Researcher: The target is a HEAT repeat domain-containing protein from Psychrosphaera haliotis, possibly just one domain of it.

Target sequence: MNDFMRTPDSSEIIRQPKIELDSETKNHLLSLTSANNSSMRSLAVRNLQFYPEHLDVLLALIKTESEEVVINEVRNSLLALHKIDSMKDVIEHELQKLADKYSDDADITRFCGELLNNINN

Starting nanobody sequence: QVQLVESGGGLVQAGGSLRLSCAASGYAIRLFDMGWYRQAPGKERELVAGIRAQGDSTYYADSVKGRFTISRDNAKNTVYLQMNSLKPEDTAVYYCAARFIFDPGRLYWGQGTQVTVSS

Computed backbone of the complex, before any changes:
């Protein structure tokens, strides 16, 4: 039985394995994080949960993204990456660093604080 | 959103050949897994050939292996199915399908093209 083109149903979507990407395709994914269309940015950000090497892109979006649907995907992707043992300390450190650096920005401090609380329990 | 238009179907004698084309618009197919499905009357739609977006991995159903060849031309945004040594059992409507590598939960379908192989 071959499932070459099988699409996962809605219950399987979050279980999709990491897709091996060549550099041109990886660059295209990253460019979609800046697309004018927030649905495309959300889709791109959701895919970043599979690529710890692009943590810097997710962290930058905390500072620049204004659409709540995309901000939620940034949160979800950071939570997914945080489940990777080697990523736990760096993600917690970077979130605390952002909260400290931007302590007078209510949106940034709320995002980082809520996410750090979620991660710790 | 990608749109797919198949062409190249028709009536052909057993042992003959046809080449199907699937012209895509709206997005670059290099980012899509592409497949050819067929559906004969009263039967379920089946995947007969596929090609991955990343790498050159292909799939062929056992019934067409050695006779059908899938290929893609990213510059023309087109996928082809070369069908050789056609048999009456290859008679079906052939559909092009595409799956975006970043949104694997959705398939895009063409309208289909009829292939009829007479004995």
């Amino acid at each position: 039985m071959n499932d070459f083109m099988r699409t996962p149903d809605s219950s399987e979507i979050i279980r999709q394995p990491k897709i091996e990407l060549d550099s041109e395709t990886k660059n295209h994914l990253l460019s979609l994080t800046s697309a004018n269309n927030s649905s495309m940015r959300s889709l791109a950000v959701r895919n970043l949960q599979f690529y710890p090497e692009h943590l810097d892109v997710l962290l930058a979006l905390i500072k620049t993204e204004s659409e709540e649907v995309v901000i939620n995907e940034v949160r979800n992707s950071l939570l997914a990456l945080h489940k990777i043992d080697s990523m736990k300390d760096v993600i917690e450190h970077e979130l605390q660093k952002l909260a400290d650096k931007y302590s007078d920005d209510a949106d940034i401090t709320r995002f980082c604080g809520e996410l750090l609380n979620n991660i710790n329990n | 959103q990608v749109q797919l238009v198949e062409s190249g179907g028709g009536l052909v004698q057993a042992g003959g050949s046809l080449r199907l084309s699937c012209a895509a618009s709206g997005y670059a197919i290099r980012l899509f897994d592409m497949g050819w499905y067929r559906q004969a009357p009263g039967k379920e739609r089946e995947l007969v050939a596929g090609i991955r977006a990343q790498g050159d991995s292909t799939y062929y159903a056992d019934s067409v292996k050695g006779r059908f060849t899938i290929s893609r031309d990213n510059a023309k945004n087109t996928v082809y199915l070369q069908m050789n040594s056609l048999k009456p059992e290859d008679t079906a409507v052939y559909y092009c399908a595409a799956r975006f590598i970043f949104d694997p939960g959705r398939l895009y379908w063409g309208q289909g093209t009829q292939v009829t192989v007479s004995s």

Where is the site?

Modeller: It spans the target's loop residues from N2 to P8 and I19 to D22, plus a helical surface including E24, T25, H28, L43 and N47. Numbering is sequential along each chain, without an antibody scheme. All structures and binding outcomes here are computed, not measured.

Researcher: Is the nanobody mutant R30→S, in CDR1, worth pursuing for binding?

Modeller: No, it is predicted to bind worse. R30 lies against the target's E24, forms a salt bridge with it and hydrogen bonds to T25. Serine keeps no steady contact, probably because it is short and uncharged.

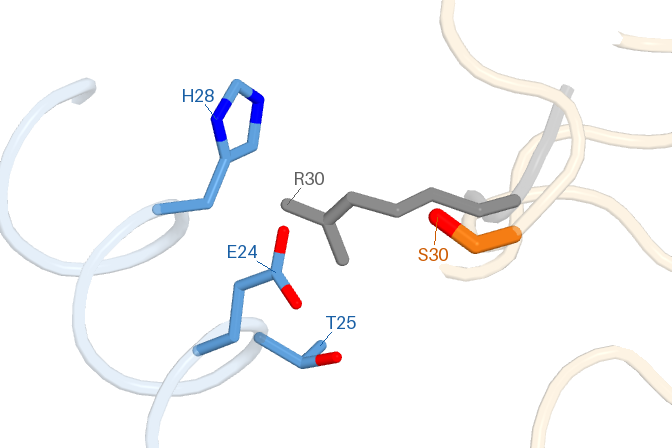
R30→S near target E24, T25 and H28, with the old side chain gray, the new one orange and target residues blue. Each close-up shows one of several predicted models, with close polar atoms joined by dashes; a bond that most other predictions lack is treated as absent in the text.

Researcher: Does A28→P, also in CDR1, enhance binding?

Modeller: Yes, predicted binding improves, and this becomes the baseline. Neither alanine nor proline makes steady contact with the target, so contacts don't explain the gain. Proline restricts the backbone and might help hold the loop in shape.

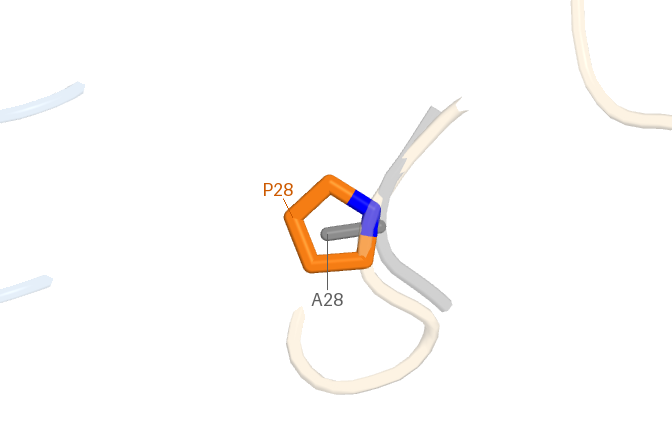
A28→P, with no target residue close enough to be drawn.

Researcher: Do R30→H and M34→W together hurt binding?

Modeller: Yes, badly, in the prediction. Histidine only grazes the target's E24, T25 and H28, giving up arginine's salt bridge and hydrogen bond. Residue 34 remains peripheral, while the nanobody's Y27 gains contact with target M40 but loses its hydrogen bond to H28. The lost charge pair fits the serine result, though the buried bulk of tryptophan could also matter.

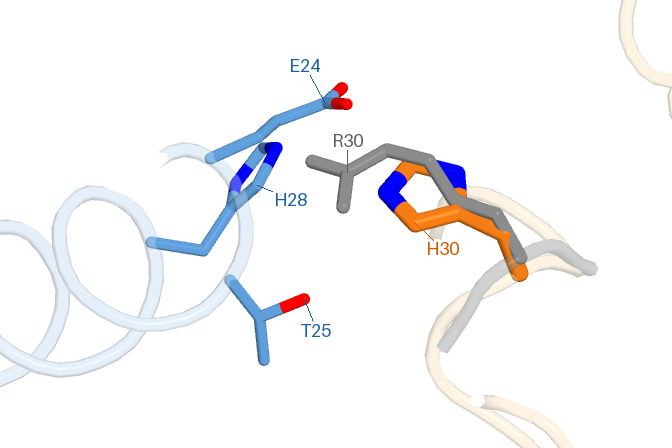
R30→H near target E24, T25 and H28.

Researcher: So if I introduce R99→Y in CDR3, does binding go down?

Modeller: Yes, it is predicted to drop sharply. R99 hydrogen bonds to the backbone of the target's F4 and R6 and rests against M5. Tyrosine just brushes M5 and R6, and the nanobody's Y27 and R30 lose hydrogen bonds too. Arginine's long reach and multiple donors seem suited to this exposed backbone.

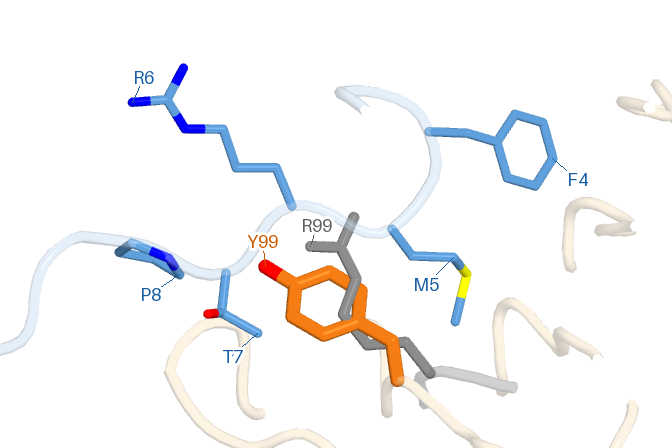
R99→Y beside target F4, M5, R6, T7 and P8.

Researcher: Would Q54→R in CDR2, with A98→Y in CDR3, bind weaker than the baseline, or stronger?

Modeller: Much weaker, the prediction says. Q54 nestles against the target's L21 and T25, hydrogen bonding to T25 and the D22 backbone. Arginine trades all that for a bond to the E20 backbone. Residue 98 hardly reaches M5 either way, and the nanobody's F102 and L107 lose contact with L21 and T7. Either swap could be responsible.

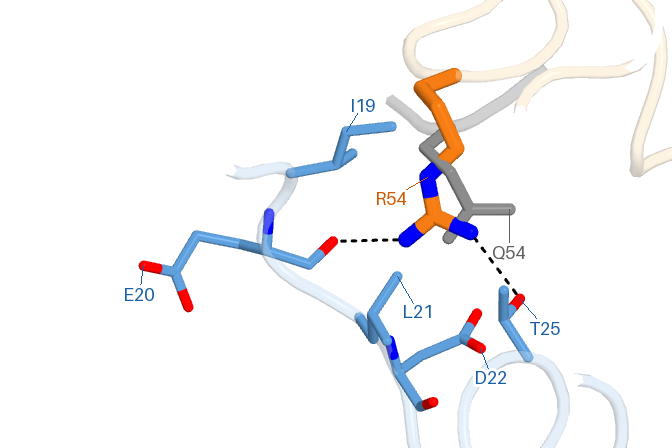
Q54→R near target I19, E20, L21, D22 and T25.

Researcher: Is Y59→F in CDR2, paired with F102→L in CDR3, worth pursuing?

Modeller: No, predicted binding is far worse. In the baseline, Y59 leans on the target's N2 and F4, while F102 sits among L21, T25, L29 and N47, its backbone hydrogen bonding to N47. The mutant has no reliable pose to compare. Leucine may underfill that space, but the missing tyrosine hydroxyl can't be ruled out.

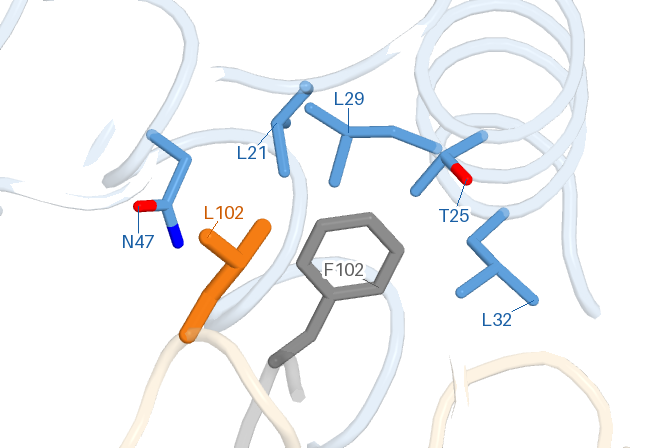
F102→L near target L21, T25, L29, L32 and N47.

Researcher: Does F100→I in CDR3 enhance binding?

Modeller: No, it greatly reduces predicted binding. F100 rests on the target's L43, and with isoleucine the nanobody cannot be placed with confidence. A shorter, branched side chain may be a poor substitute for a flat ring on this hydrophobic patch.

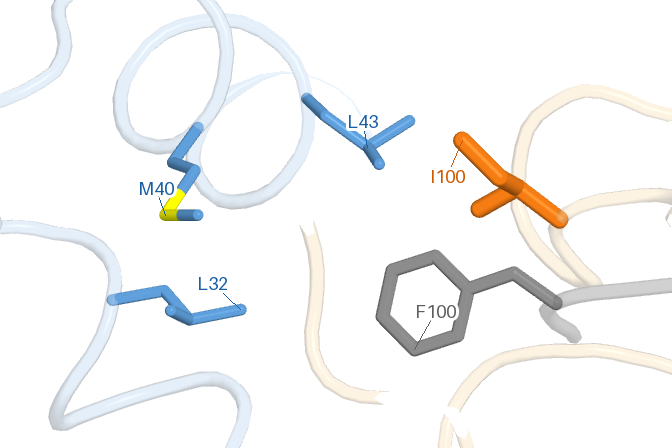
F100→I near target L32, M40 and L43.

Researcher: Do M34→I in CDR1 and I51→V in CDR2 hurt binding?

Modeller: No, together they are predicted to help, and both join P28 in the baseline. Before and after, residue 34 only skims the target's F4 and M5, and residue 51 skims F4. Contacts therefore offer no explanation. Better packing inside the nanobody is possible, but neither swap can be credited alone.

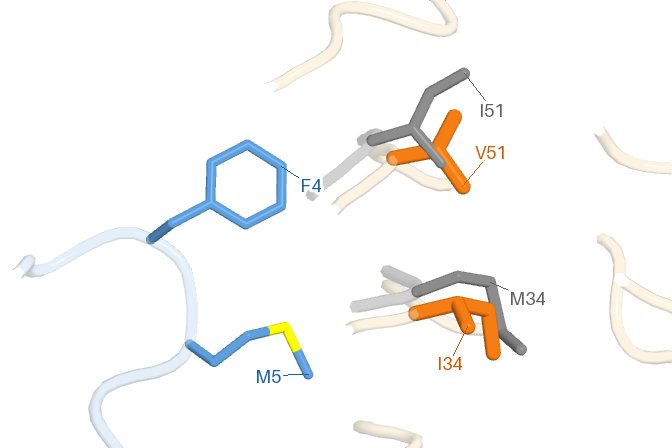
M34→I and I51→V near target F4 and M5.

Researcher: If I introduce L31→S in CDR1 and R106→T in CDR3, does binding go down?

Modeller: Yes, steeply, as modelled. L31 lies against the target's T25 and H28, whereas serine offers only a hydrogen bond to H28. Nearby contacts rearrange: the nanobody's R30 gains a salt bridge to D22, but R30 and Y27 lose their hydrogen bonds to T25 and H28. Residue 106 stays marginal, so I suspect the lost leucine packing, without being able to isolate it.

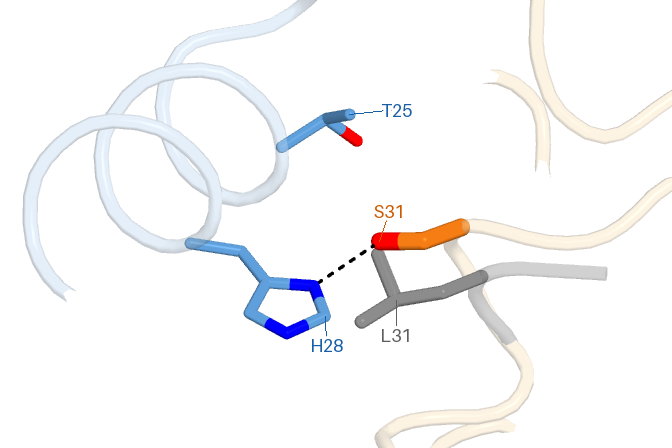
L31→S beside target T25 and H28.

Researcher: Would R106→K alone bind weaker or stronger?

Modeller: Probably neither; the predictions are roughly equal, so the baseline keeps arginine. Both side chains are long and positive, and both only graze the target's T7, leaving little to change.

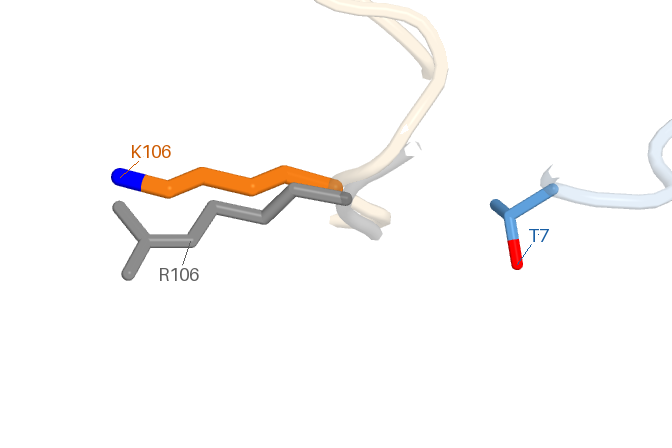
R106→K near target T7.

Researcher: Is Q54→G worth pursuing?

Modeller: No, it is expected to bind far worse, and no dependable pose emerges. Glycine removes the side chain that fits against the target's L21 and T25, along with the amide available for hydrogen bonding around D22 and T25. It may also loosen CDR2.

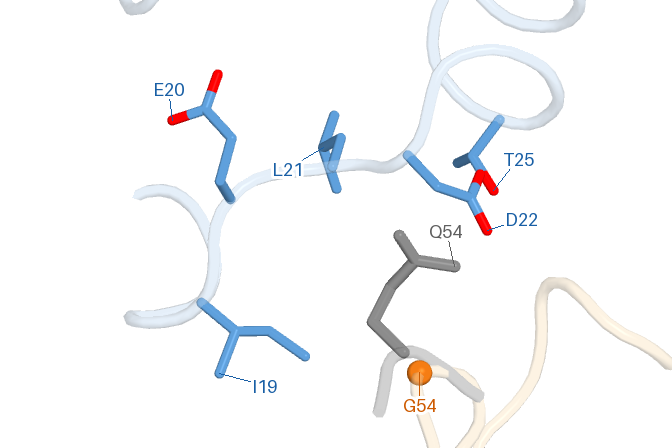
Q54→G near target I19, E20, L21, D22 and T25.

Researcher: Does V51→W with R99→L enhance binding?

Modeller: No, predicted binding falls a long way. Leucine still touches the target's M5, but its side chain cannot hydrogen bond to the F4 and R6 backbone. Tryptophan adds no real contact, and the nanobody's L47 comes off M5. Hydrophobic contact alone seems insufficient at 99, although crowding at 51 may contribute.

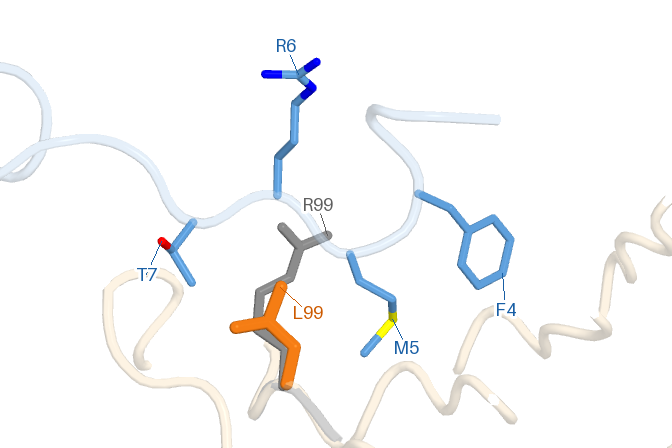
R99→L beside target F4, M5, R6 and T7.

Researcher: Does R99→Y hurt on the present baseline, with I34 and V51?

Modeller: Yes, the predicted loss is again large. This time tyrosine lies against the target's R6 and hydrogen bonds to it, but arginine's backbone bonds and M5 packing are gone. The nanobody's L31 and P104 also slip off T25 and P8. Contact with R6 apparently cannot replace that hold on the loop.

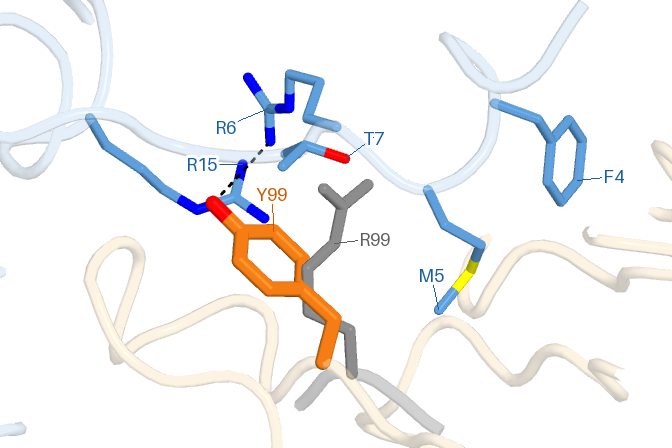
R99→Y near target F4, M5, R6, T7 and R15.

Researcher: And with S57→G in CDR2 and P104→A in CDR3, does binding go down?

Modeller: Yes, it drops heavily in the prediction. The swapped positions keep their contacts, 57 faintly with the target's F4 and 104 with P8, but the nanobody's L47 and L107 lose F4 and T7. Those changes hardly explain so large a fall. Both swaps allow more backbone motion, which might unsettle the loops.

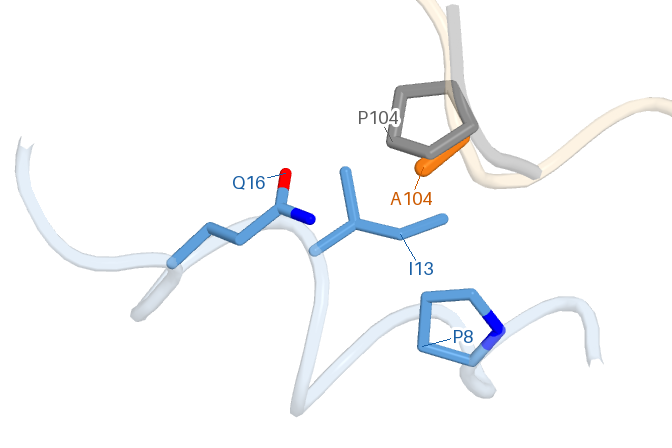
P104→A near target P8, I13 and Q16.

Researcher: Would A98→P bind weaker or stronger?

Modeller: Far weaker, by the prediction. Alanine's slight contact with the target's M5 disappears. Further away, the nanobody's Y27 loses its hydrogen bond to H28 and L31 leaves T25, while R30, Q54 and F102 find extra partners. Proline may distort the base of CDR3 and shift the whole fit.

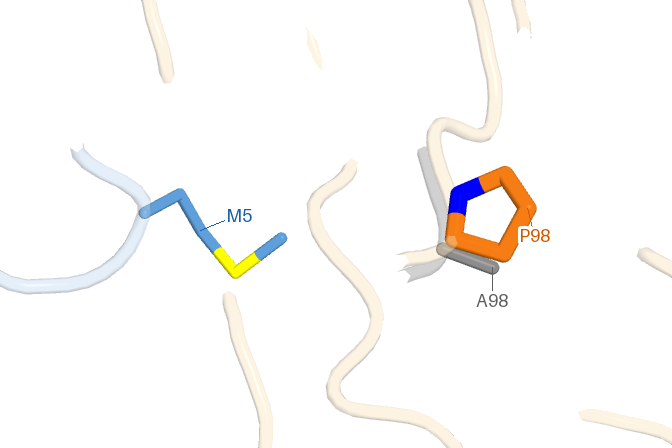
A98→P near target M5.

Researcher: Is F100→I worth pursuing on this baseline?

Modeller: No, it is again predicted to bind far worse, with no trustworthy pose. Here F100 covers the target's M40 as well as L43. The same result in both backgrounds suggests that being hydrophobic is not enough.

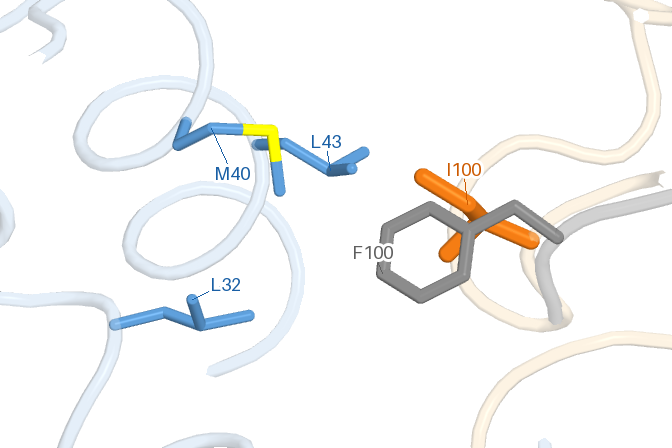
F100→I beside target L32, M40 and L43.

Researcher: Does F100→W enhance binding?

Modeller: No, it strongly reduces predicted binding. Tryptophan keeps the target's M40 and L43 and adds L32. However, the nanobody's Y27 loses its hydrogen bond to H28, and Q54 loses its T25 packing and moves its backbone bond from D22 to E20. The larger ring may displace its neighbors, so phenylalanine seems the best fit of those tried.

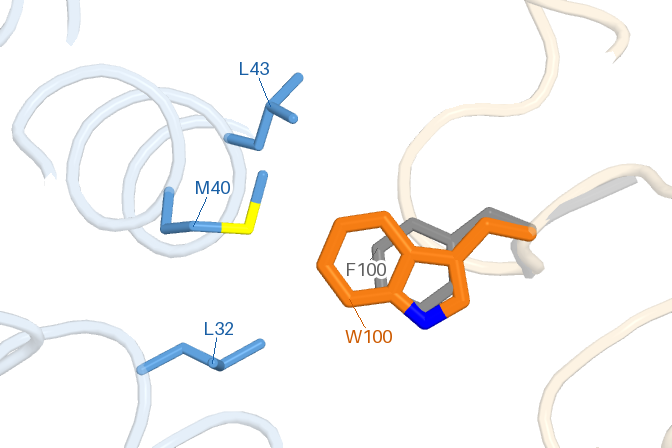
F100→W near target L32, M40 and L43.

Researcher: Does L31→Y hurt binding?

Modeller: No, it is predicted to help, and it enters the baseline. Tyrosine preserves leucine's packing on the target's T25 and H28 and adds a hydrogen bond to E24, though the nanobody's R30 loses its bond to T25. Unlike serine, it supplies a hydroxyl while still covering the helix, which plausibly explains the gain.

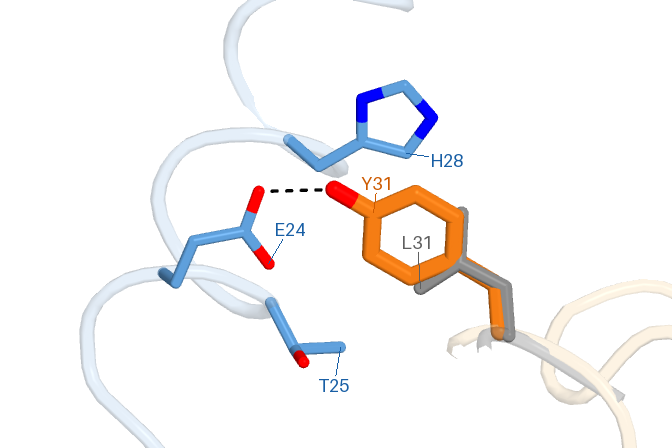
L31→Y beside target E24, T25 and H28.

Researcher: Which design is best overall?

Modeller: The one carrying A28→P, L31→Y, M34→I and I51→V. Its predicted binding is far better than the start's, and its modelled interface is confident.

Final sequence: QVQLVESGGGLVQAGGSLRLSCAASGYPIRYFDIGWYRQAPGKERELVAGVRAQGDSTYYADSVKGRFTISRDNAKNTVYLQMNSLKPEDTAVYYCAARFIFDPGRLYWGQGTQVTVSS

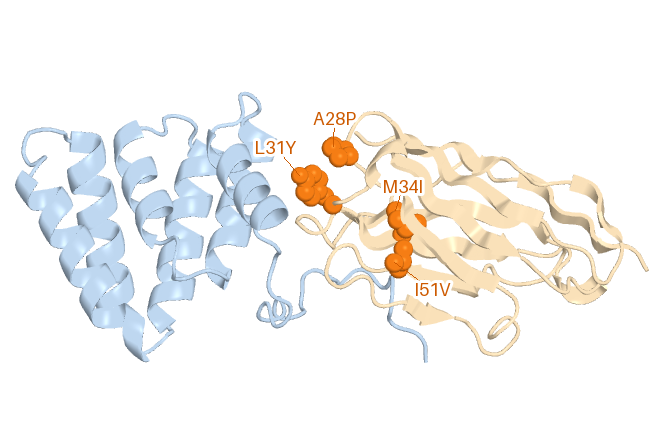
The final complex, with the target pale blue, the nanobody pale orange and side chains that differ from the start as orange spheres.

Researcher: What does this target want from a binder?

Modeller: The predictions favor arginine at nanobody position 99 to hold the target's F4 and R6 backbone, with Y37, L47, R52 and Y59 around the same loop. On the helical surface they favor a positive R30 and a hydroxyl-bearing Y31 facing target E24, Y27 against H28, and glutamine at 54 linking D22 and T25. The target's L43 suits phenylalanine at 100, and the nanobody's F102 fills the space by L21 and L29, though it is only tested in a paired swap.

Away from direct contact, they favor proline at 28 and the I34 and V51 pair, and tolerate lysine at 106. They argue against replacing R30, Q54 or R99, resizing F100, putting proline at 98, or loosening 57 and 104 together. A new contact appears most useful when the surrounding fit survives.